# Substitutions in an antibody Fv modelled against HypA

The target was HypA from Thermodesulfobacteriota, a nickel-delivery protein involved in hydrogenase maturation.

Target sequence: MHEMSLVQNLFEQLRDLAKENRAEKIITVTMSIGPLAGVVVDSFQFGFDVLSAEEPLCSGAELKIEIPPVTFTCTDCGFAMESTEKSLDCCQKCGELFLISSGGDDLILKQVVME

Starting Fv: VH: QVQLQESGPGLVKPSETLSLTCTVSGGSIRSGFYGWGWIRQPPGKGLEWIGSILFGGKTYYNPSLKSRVTISVDTSKNQFSLKMNSMTAADTAVYYCARFWLAFSLFNQRLQIESAAYWGQGTLVTVSS VL: QSALTQPPSVSGAPGQRVAISCTGSSANIGGGNDVHWYQQLPRTAPKLLIYGNSNRPSGVPDRFSGSQSGTSASLVITGLQPEDEADYFCQSWDDSLDAIVFGTGTKVTVL

Co-folded model of the target and the binder:
């Protein structure tokens, strides 16, 4: 599963972070999952739950997920719209179907609380 | 609520070393995914980032200041510090400490220093004989 | 040191709309790096106003909005109020410098 590999990479980063801070336990992890990142949030959450159960460092850790907005810009009139959805049907100002998207295409570790 | 407070001399002689300390209260300097950094503002001028120290001790410095700046952390005192050598009149400024959010992109495997939501009140450092 | 370019000043009457541009390069804003905005009232520390291009921290009125396109960003203040008279700075990460860069600053005057 694609999300499982991403969670494994996250856990590598968490282990390195904990080592550098001499922490024994991860309490909270906050991820930003862009709507256009190609990541299924429920699958990512599931992968986190599975791998955290096997990792003493992350046992009981809470995963918080943020969904940043995407900016959609109308190709005809230039009107800019923000949404947390993967797409918009059309420009809300002029009805144009072709929109250019920007942002919301990454998977970012934003916050870690550890002890 | 995390609070930051700068301390150090308000007056430094030319060619000497500035030493400032930022004391963190309401939270632990060890407990998160943050950058701890220094920003300065000459009177009537804009903001200039000096540098930041991240988890694990990695430092990032403004390239124009890097040769004379050291930022360090003392976790036992919940403090981080700025040392700046060879001070001149051009270094007269208000110095702020701040806590920066970080972002690590898993796709790009890159770390960036983001916004600072918590700032100290600032301390004026004058360089004068 | 490279800075993000902002107009030195903008002004407007109470209730009007003002916009502040922040122009960078492919190494910072144009590289997909987020833009943050700070408000600095006279003789105070800067206060985070907008983060991640368009997000408002708790307590920031919705008349403040941010956007990013290409190598530039914009802060818009609608319904301008007397208390909005301040200096405004943008910020981004610069990939080529491995450094934070601030904008040159914009003084907003309420007429």
């Amino acid at each position: 599963m694609h999300e499982m590999s991403l969670v494994q990479n996250l856990f590598e980063q968490l282990r390195d972070l904990a080592k550098e801070n001499r922490a024994e336990k991860i309490i909270t992890v906050t991820m930003s999952i862009g709507p256009l990142a190609g990541v299924v949030v429920d699958s990512f959450q599931f992968g986190f739950d599975v791998l955290s159960a096997e990792e003493p460092l992350c046992s009981g850790a809470e995963l918080k997920i943020e969904i940043p907005p995407v900016t959609f810009t109308c190709t005809d009139c230039g009107f800019a719209m923000e949404s947390t959805e993967k797409s918009l049907d059309c420009c809300q100002k002029c009805g144009e179907l072709f929109l250019i998207s920007s942002g919301g295409d990454d998977l970012i570790l934003k916050q870690v609380v550890m002890e | 609520q995390v609070q930051l407070q700068e301390s150090g001399p308000g007056l430094v002689k030319p060619s000497e070393t500035l030493s400032l300390t930022c004391t963190v209260s309401g939270g632990s300097i060890r407990s998160g995914f943050y950058g701890w950094g220094w920003i300065r503002q000459p009177p009537g001028k804009g903001l200039e980032w000096i540098g930041s120290i991240l988890f694990g001790g990695k430092t990032y410095y403004n390239p124009s200041l890097k040769s004379r700046v050291t930022i360090s952390v003392d976790t036992s005192k919940n403090q981080f510090s700025l040392k700046m050598n060879s001070m001149t009149a051009a270094d007269t400024a208000v110095y702020y400490c701040a806590r920066f959010w970080l972002a690590f992109s898993l796709f790009n495997q890159r770390l960036q220093i983001e916004s600072a939501a918590y700032w100290g009140q600032g301390t004026l450092v004058t360089v004068s004989s | 040191q490279s800075a993000l370019t902002q107009p030195p000043s903008v002004s407007g009457a109470p209730g009007q709309r003002v916009a502040i541009s922040c122009t960078g390069s492919s190494a910072n804003i144009g590289g997909g790096n987020d833009v943050h905005w700070y408000q600095q009232l006279p003789r105070t520390a800067p206060k985070l106003l907008i983060y991640g291009n368009s997000n408002r921290p708790s307590g920031v009125p919705d008349r403040f909005s941010g956007s990013q396109s290409g190598t530039s960003a914009s802060l818009v203040i609608t319904g301008l109020q007397p208390e909005d008279e301040a200096d405004y700075f943008c910020q981004s990460w610069d990939d080529s410098l491995d450094a934070i860069v601030f904008g040159t600053g914009t003084k907003v005057t309420v007429l």

The site combined a helical face (Leu6 to Asn21), a strand (Leu107 to Met114) and nearby loop residues, including Ala37, Val39 and Asp106. All structures and binding effects were computed, not measured.

Binder residues are marked HC (heavy chain) or LC (light chain) and numbered sequentially along each chain, not by an antibody scheme. Each trial was built on and compared with the reference, the best design up to that point.

## 1. HC position 55

Putting tyrosine in place of HC Phe55 was predicted to make binding no different. The CDR-H2 phenylalanine had packed against target Leu17 and Glu20, whereas the tyrosine made no lasting contact and the binder adopted a different pose. The original packing may have been dispensable, although the altered pose made that uncertain. The starting design remained the reference.

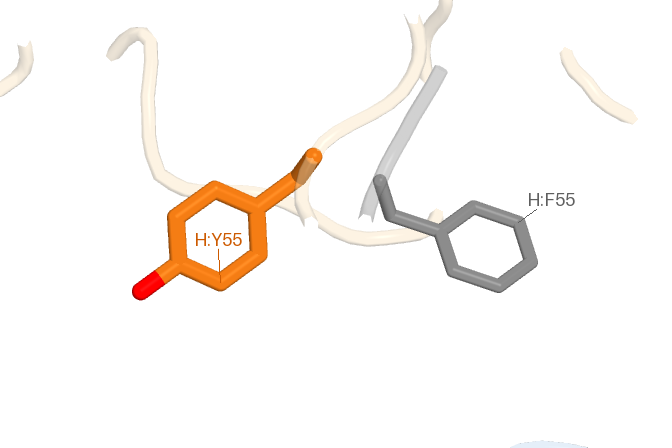
Tyrosine in place of HC Phe55, with the old binder laid onto the new pose, the old side chain gray and the new one orange; target residues, blue in close-ups, were too distant to draw. In every panel, a dashed line is a polar contact in that particular model; only those that persist from model to model count as bonds in the text.

## 2. HC position 112

In the variant with tryptophan in place of HC Gln112, the modelled interaction was strengthened. This CDR-H3 glutamine had no steady contact, but the tryptophan packed against Ile108 on the target strand. The broad indole ring probably covered hydrophobic surface that glutamine had left unused. This variant became the reference.

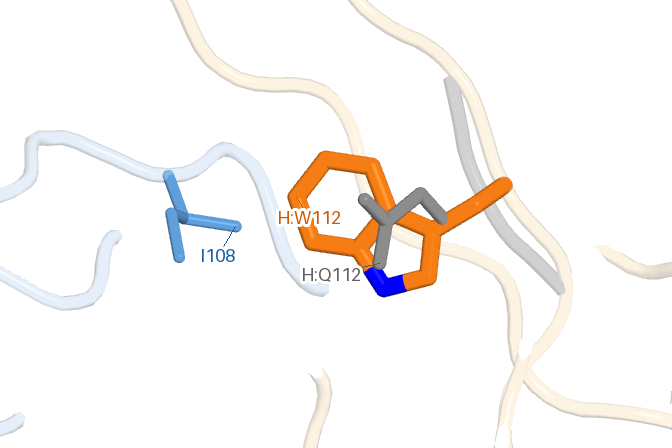
Tryptophan in place of HC Gln112, with target Ile108.

## 3. HC position 105

Against the target, the variant with leucine in place of HC Ser105 was predicted to perform far worse than the reference. The serine, in CDR-H3, had hydrogen-bonded to target Asp106. Leucine added bulk and lacked a hydroxyl, and no reliable pose emerged to show which mattered. Serine was retained.

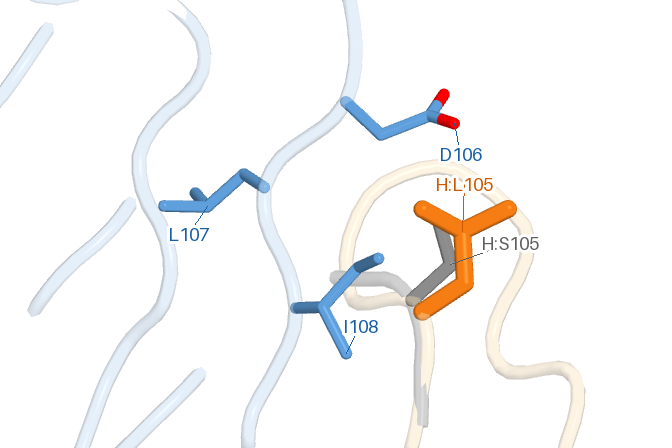
Leucine in place of HC Ser105, with target Asp106, Leu107 and Ile108.

## 4. HC position 105

Relative to the reference, threonine in place of HC Ser105 was predicted to leave the Fv a much poorer binder. Threonine kept the hydrogen bond to target Asp106 and added one to the backbone of target Leu107, so the contacts did not explain the decline. Possibly even an extra methyl group strained the local fit. The substitution was discarded.

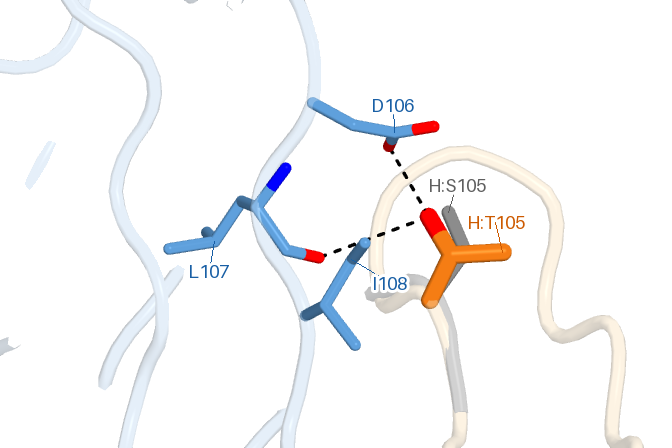
Threonine in place of HC Ser105, with target Asp106, Leu107 and Ile108.

## 5. HC positions 56 and 107

With methionine in place of HC Gly56 and valine in place of HC Phe107, predicted binding was far weaker than for the reference. The methionine, in CDR-H2, packed on target Glu20, which glycine had only grazed. In CDR-H3, the phenylalanine had lain against target Leu6, Ala37, Val39, Asp106 and Leu107, while valine reached only Asp106. HC Asn108 gained a hydrogen bond to that aspartate.

Leaving a largely hydrophobic patch uncovered was a plausible cost, but the effects of the two substitutions could not be separated. Neither was kept.

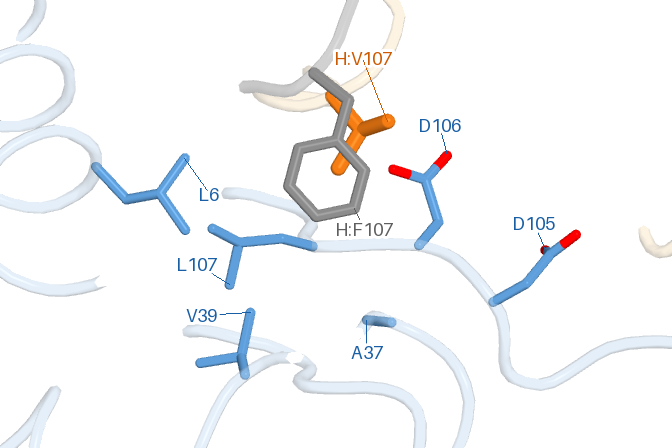
Valine in place of HC Phe107, with target Leu6, Ala37, Val39, Asp106 and Leu107.

## 6. HC position 102

Tryptophan in place of HC Leu102 was likely a large setback for binding. The CDR-H3 leucine had only brushed target Leu109 and Lys110, and the variant could not be placed with confidence. Such light contact did not account for the loss, though the larger ring may have disturbed the loop's shape. Leucine stayed.

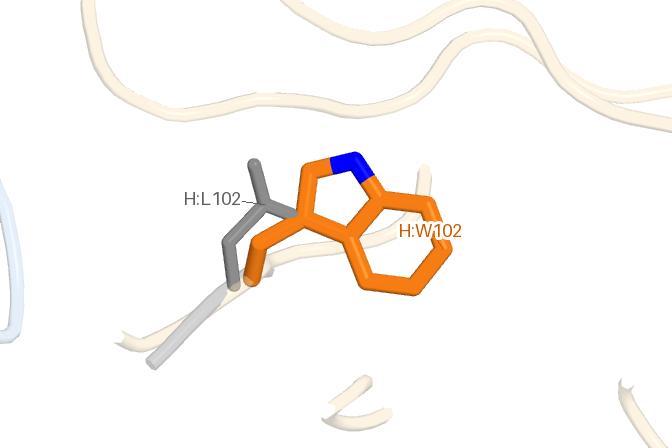
Tryptophan in place of HC Leu102, with no target residue near enough to draw.

## 7. HC position 105

Introducing aspartate in place of HC Ser105 was expected to make binding much weaker. The hydrogen bond to target Asp106 gave way to packing on target Ile108, and neighbouring HC Leu106 lost contact with target Met31. Like leucine and threonine, aspartate was larger than serine and may have fitted poorly. Its negative charge near Asp106 could have added to the cost. The reference was unchanged.

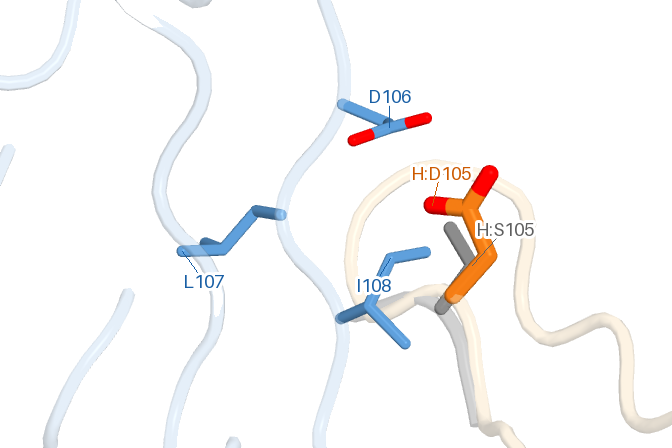
Aspartate in place of HC Ser105, with target Asp106, Leu107 and Ile108.

## 8. HC position 33

In the variant with glutamate in place of HC Phe33, the computed interaction was greatly weakened. The CDR-H1 ring had bridged Leu17 on the target helix and Leu109, Lys110 and Val112 on the strand. Glutamate made only glancing contact with target Asn21, Val112 and Met114. A charged side chain was presumably ill suited to this mostly nonpolar surface, and phenylalanine was retained.

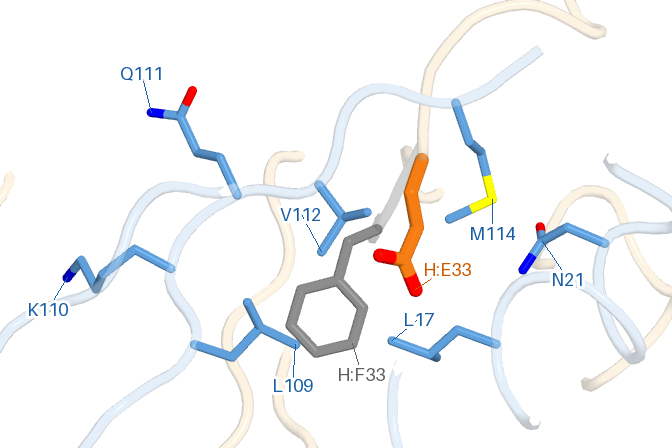
Glutamate in place of HC Phe33, with target residues including Leu17, Asn21, Leu109, Val112 and Met114.

## 9. HC positions 55 and 105

The variant with tryptophan in place of HC Phe55 and isoleucine in place of HC Ser105 performed far worse than the reference in the prediction. The old residues had supplied packing on target Leu17 and Glu20 and a hydrogen bond to target Asp106, respectively. The variant gave no dependable pose. Earlier results cast suspicion on the isoleucine, but neither substitution was tested alone, and both were dropped.

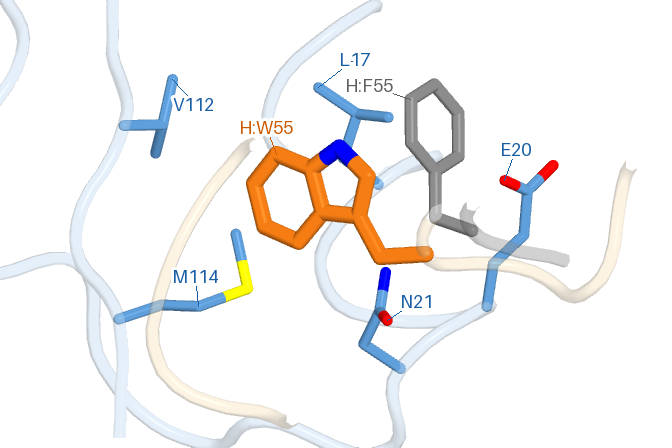
Tryptophan in place of HC Phe55, with target Leu17, Glu20, Asn21, Val112 and Met114.

## 10. HC position 108

Against the reference, arginine in place of HC Asn108 was predicted to yield a better binder. The CDR-H3 asparagine had no persistent contact, whereas arginine formed a salt bridge with target Asp106. HC Gln109 also recovered a hydrogen bond to target Asn9 seen in the starting design. A long, positive side chain seemed to suit this acidic loop. The variant, carrying HC Trp112 and Arg108, became the reference.

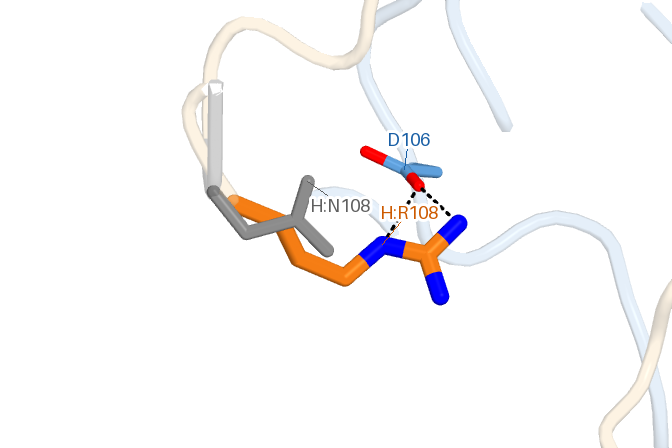
Arginine in place of HC Asn108, with target Asp106.

## 11. HC position 112

With phenylalanine in place of HC Trp112, modelled binding was weaker than for the reference. The packing on target Ile108 disappeared and nothing steady replaced it. Since neither glutamine nor phenylalanine held this contact, it appeared to need the reach of the indole, beyond aromatic character alone. Tryptophan was kept.

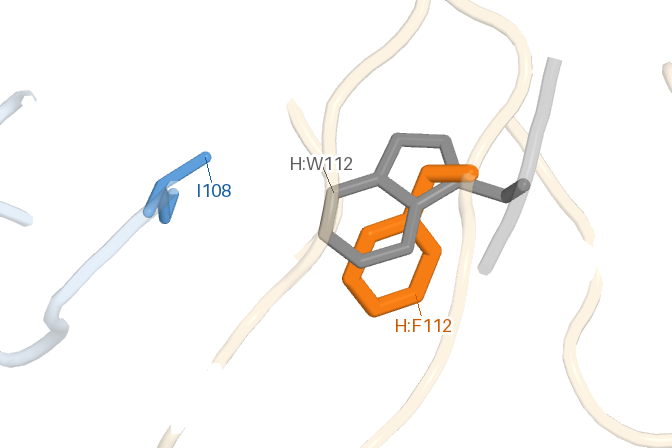
Phenylalanine in place of HC Trp112, with target Ile108.

## 12. HC position 106

Asparagine in place of HC Leu106 was likely a major setback for binding. This CDR-H3 leucine had nestled against target Leu10, Met31 and Leu107, with a backbone-to-backbone hydrogen bond to Leu107. No trustworthy pose was obtained for the variant. Asparagine was similar in size, so the probable problem was placing a polar amide among hydrophobic side chains. The substitution was discarded.

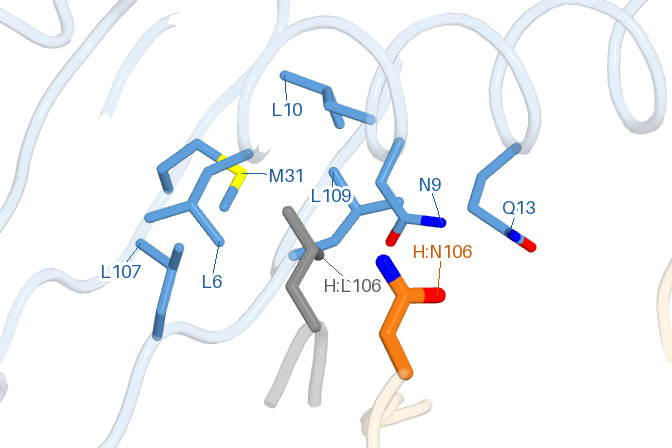
Asparagine in place of HC Leu106, laid onto the earlier design's pose, with target residues including Leu10, Met31 and Leu107.

## 13. HC positions 102 and 105

Adding methionine in place of HC Leu102 and tyrosine in place of HC Ser105 was expected to weaken binding sharply. Methionine skimmed target Lys110 but no longer Leu109. Tyrosine packed on target Asp106 and Ile108 without serine's hydrogen bond. Elsewhere, HC Phe55 lost its packing on target Glu20, HC Trp101 lost its packing on target Gln111, and HC Arg30 was no longer near the like-charged target Arg22.

These distant changes suggested a shift across the interface. The result fitted a size limit at HC position 105, though the methionine may have contributed. Neither substitution was carried forward.

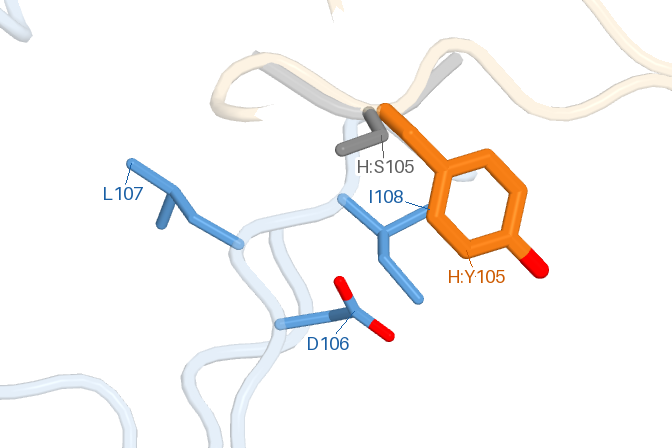
Tyrosine in place of HC Ser105, with target Asp106, Leu107 and Ile108.

## 14. HC position 31

In the variant with lysine in place of HC Ser31, the predicted interaction was preserved. The CDR-H1 serine had lightly touched target Asn21, Val112 and Met114. The lysine made a backbone hydrogen bond to Asn21, and HC Arg30 gained packing on the same residue. The new charge found no salt-bridge partner, which may explain the lack of benefit. The reference kept serine.

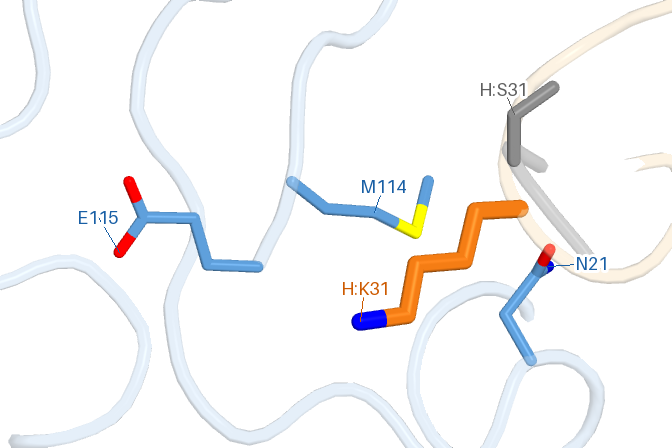
Lysine in place of HC Ser31, with target Asn21, Met114 and Glu115.

## 15. HC position 56

Against the target, the variant with tyrosine in place of HC Gly56 performed far worse than the reference in the model. Tyrosine packed on target Glu20, which glycine had scarcely reached, and HC Glu114 and LC Asp34 gained salt bridges to target Lys110. However, HC Phe107 lost contact with target Val39, and HC Gln109 lost its hydrogen bond to target Asn9.

Both this variant and the earlier one containing HC Met56 declined despite packing on Glu20. CDR-H2 may have needed glycine's small size or backbone freedom. Glycine was retained.

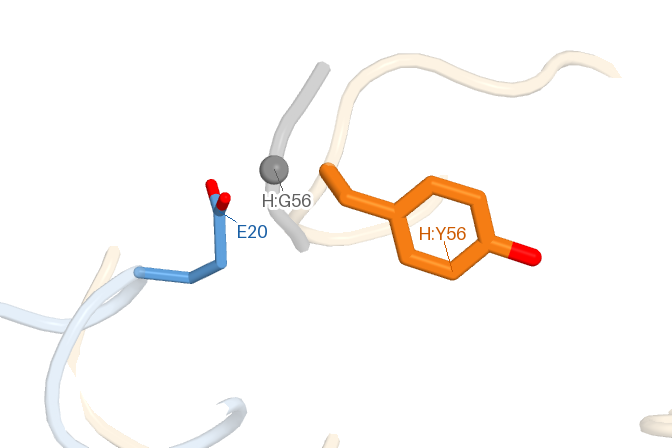
Tyrosine in place of HC Gly56, with target Glu20.

## 16. HC positions 55 and 101

Compared with the reference, methionine in place of HC Phe55 together with histidine in place of HC Trp101 was predicted to give a better binder. Packing at HC position 55 moved from target Leu17 and Glu20 to Asn21. In CDR-H3, the tryptophan had packed on target Gln111, while histidine made no stable contact.

The contacts offered no clear reason for the gain. Smaller side chains may have let the loops settle more easily, but neither substitution could be credited alone. Both entered the new reference.

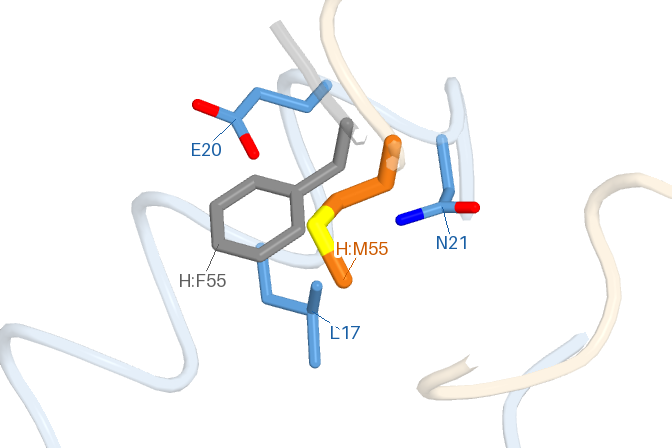
Methionine in place of HC Phe55, with target Leu17, Glu20 and Asn21.

## 17. HC position 107

With tyrosine in place of HC Phe107, computed binding was about the same as for the reference. The ring kept its packing on target Leu6, Ala37, Asp106 and Leu107, and the residue gained a hydrogen bond to the Ala37 backbone. Ring packing seemed to be what counted, with the new bond perhaps only offsetting the cost of removing water from the hydroxyl. Phenylalanine stayed.

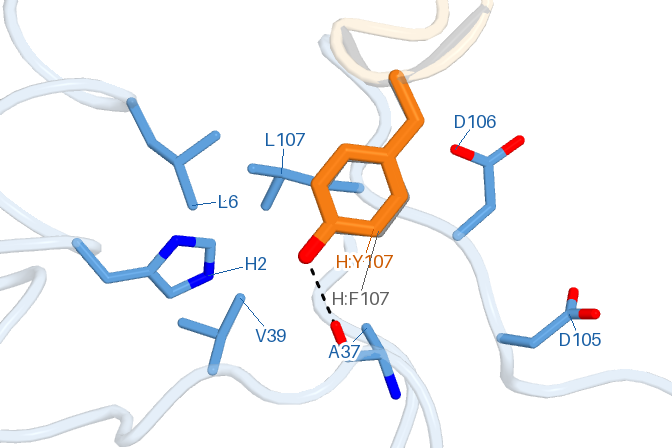
Tyrosine in place of HC Phe107, with target residues including Leu6, Ala37, Asp106 and Leu107.

## The final design

The best design came from trial 16 and carried HC Met55, His101, Arg108 and Trp112, with LC unchanged. It had a confidently modelled interface and was predicted to bind far better than the starting Fv.

Final Fv: VH: QVQLQESGPGLVKPSETLSLTCTVSGGSIRSGFYGWGWIRQPPGKGLEWIGSILMGGKTYYNPSLKSRVTISVDTSKNQFSLKMNSMTAADTAVYYCARFHLAFSLFRQRLWIESAAYWGQGTLVTVSS VL: QSALTQPPSVSGAPGQRVAISCTGSSANIGGGNDVHWYQQLPRTAPKLLIYGNSNRPSGVPDRFSGSQSGTSASLVITGLQPEDEADYFCQSWDDSLDAIVFGTGTKVTVL

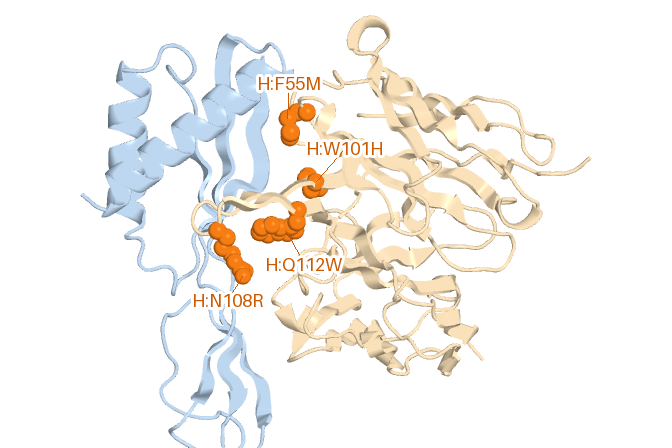
The final complex, with the target pale blue, the binder pale orange and side chains that differ from the start as orange spheres.

## What the predictions favored

The modelled interface rested on CDR-H3 and CDR-H1. Backbone hydrogen bonds joined HC Leu106, Phe104, Phe33 and Ser31 to target Leu107, Leu109, Val112 and Met114, respectively. Along the target helix, HC Phe104 packed on Gln13 and HC Gln109 hydrogen-bonded to Asn9.

The predictions favored nonpolar side chains between helix and strand: phenylalanine at HC 33, leucine at HC 106, and phenylalanine or tyrosine at HC 107. They preferred tryptophan at HC 112 to reach target Ile108. Near target Asp106, they favored serine at HC 105 and arginine at HC 108, although the arginine's salt bridge was not evident in the final model. HC Met55 and His101 were supported only as a pair.

The predictions argued against anything larger than serine at HC 105, bulk at HC 56, tryptophan at HC 102, and charged or polar replacements for HC Phe33 and Leu106. Additional contacts did not by themselves improve predicted binding, particularly when established ones were lost.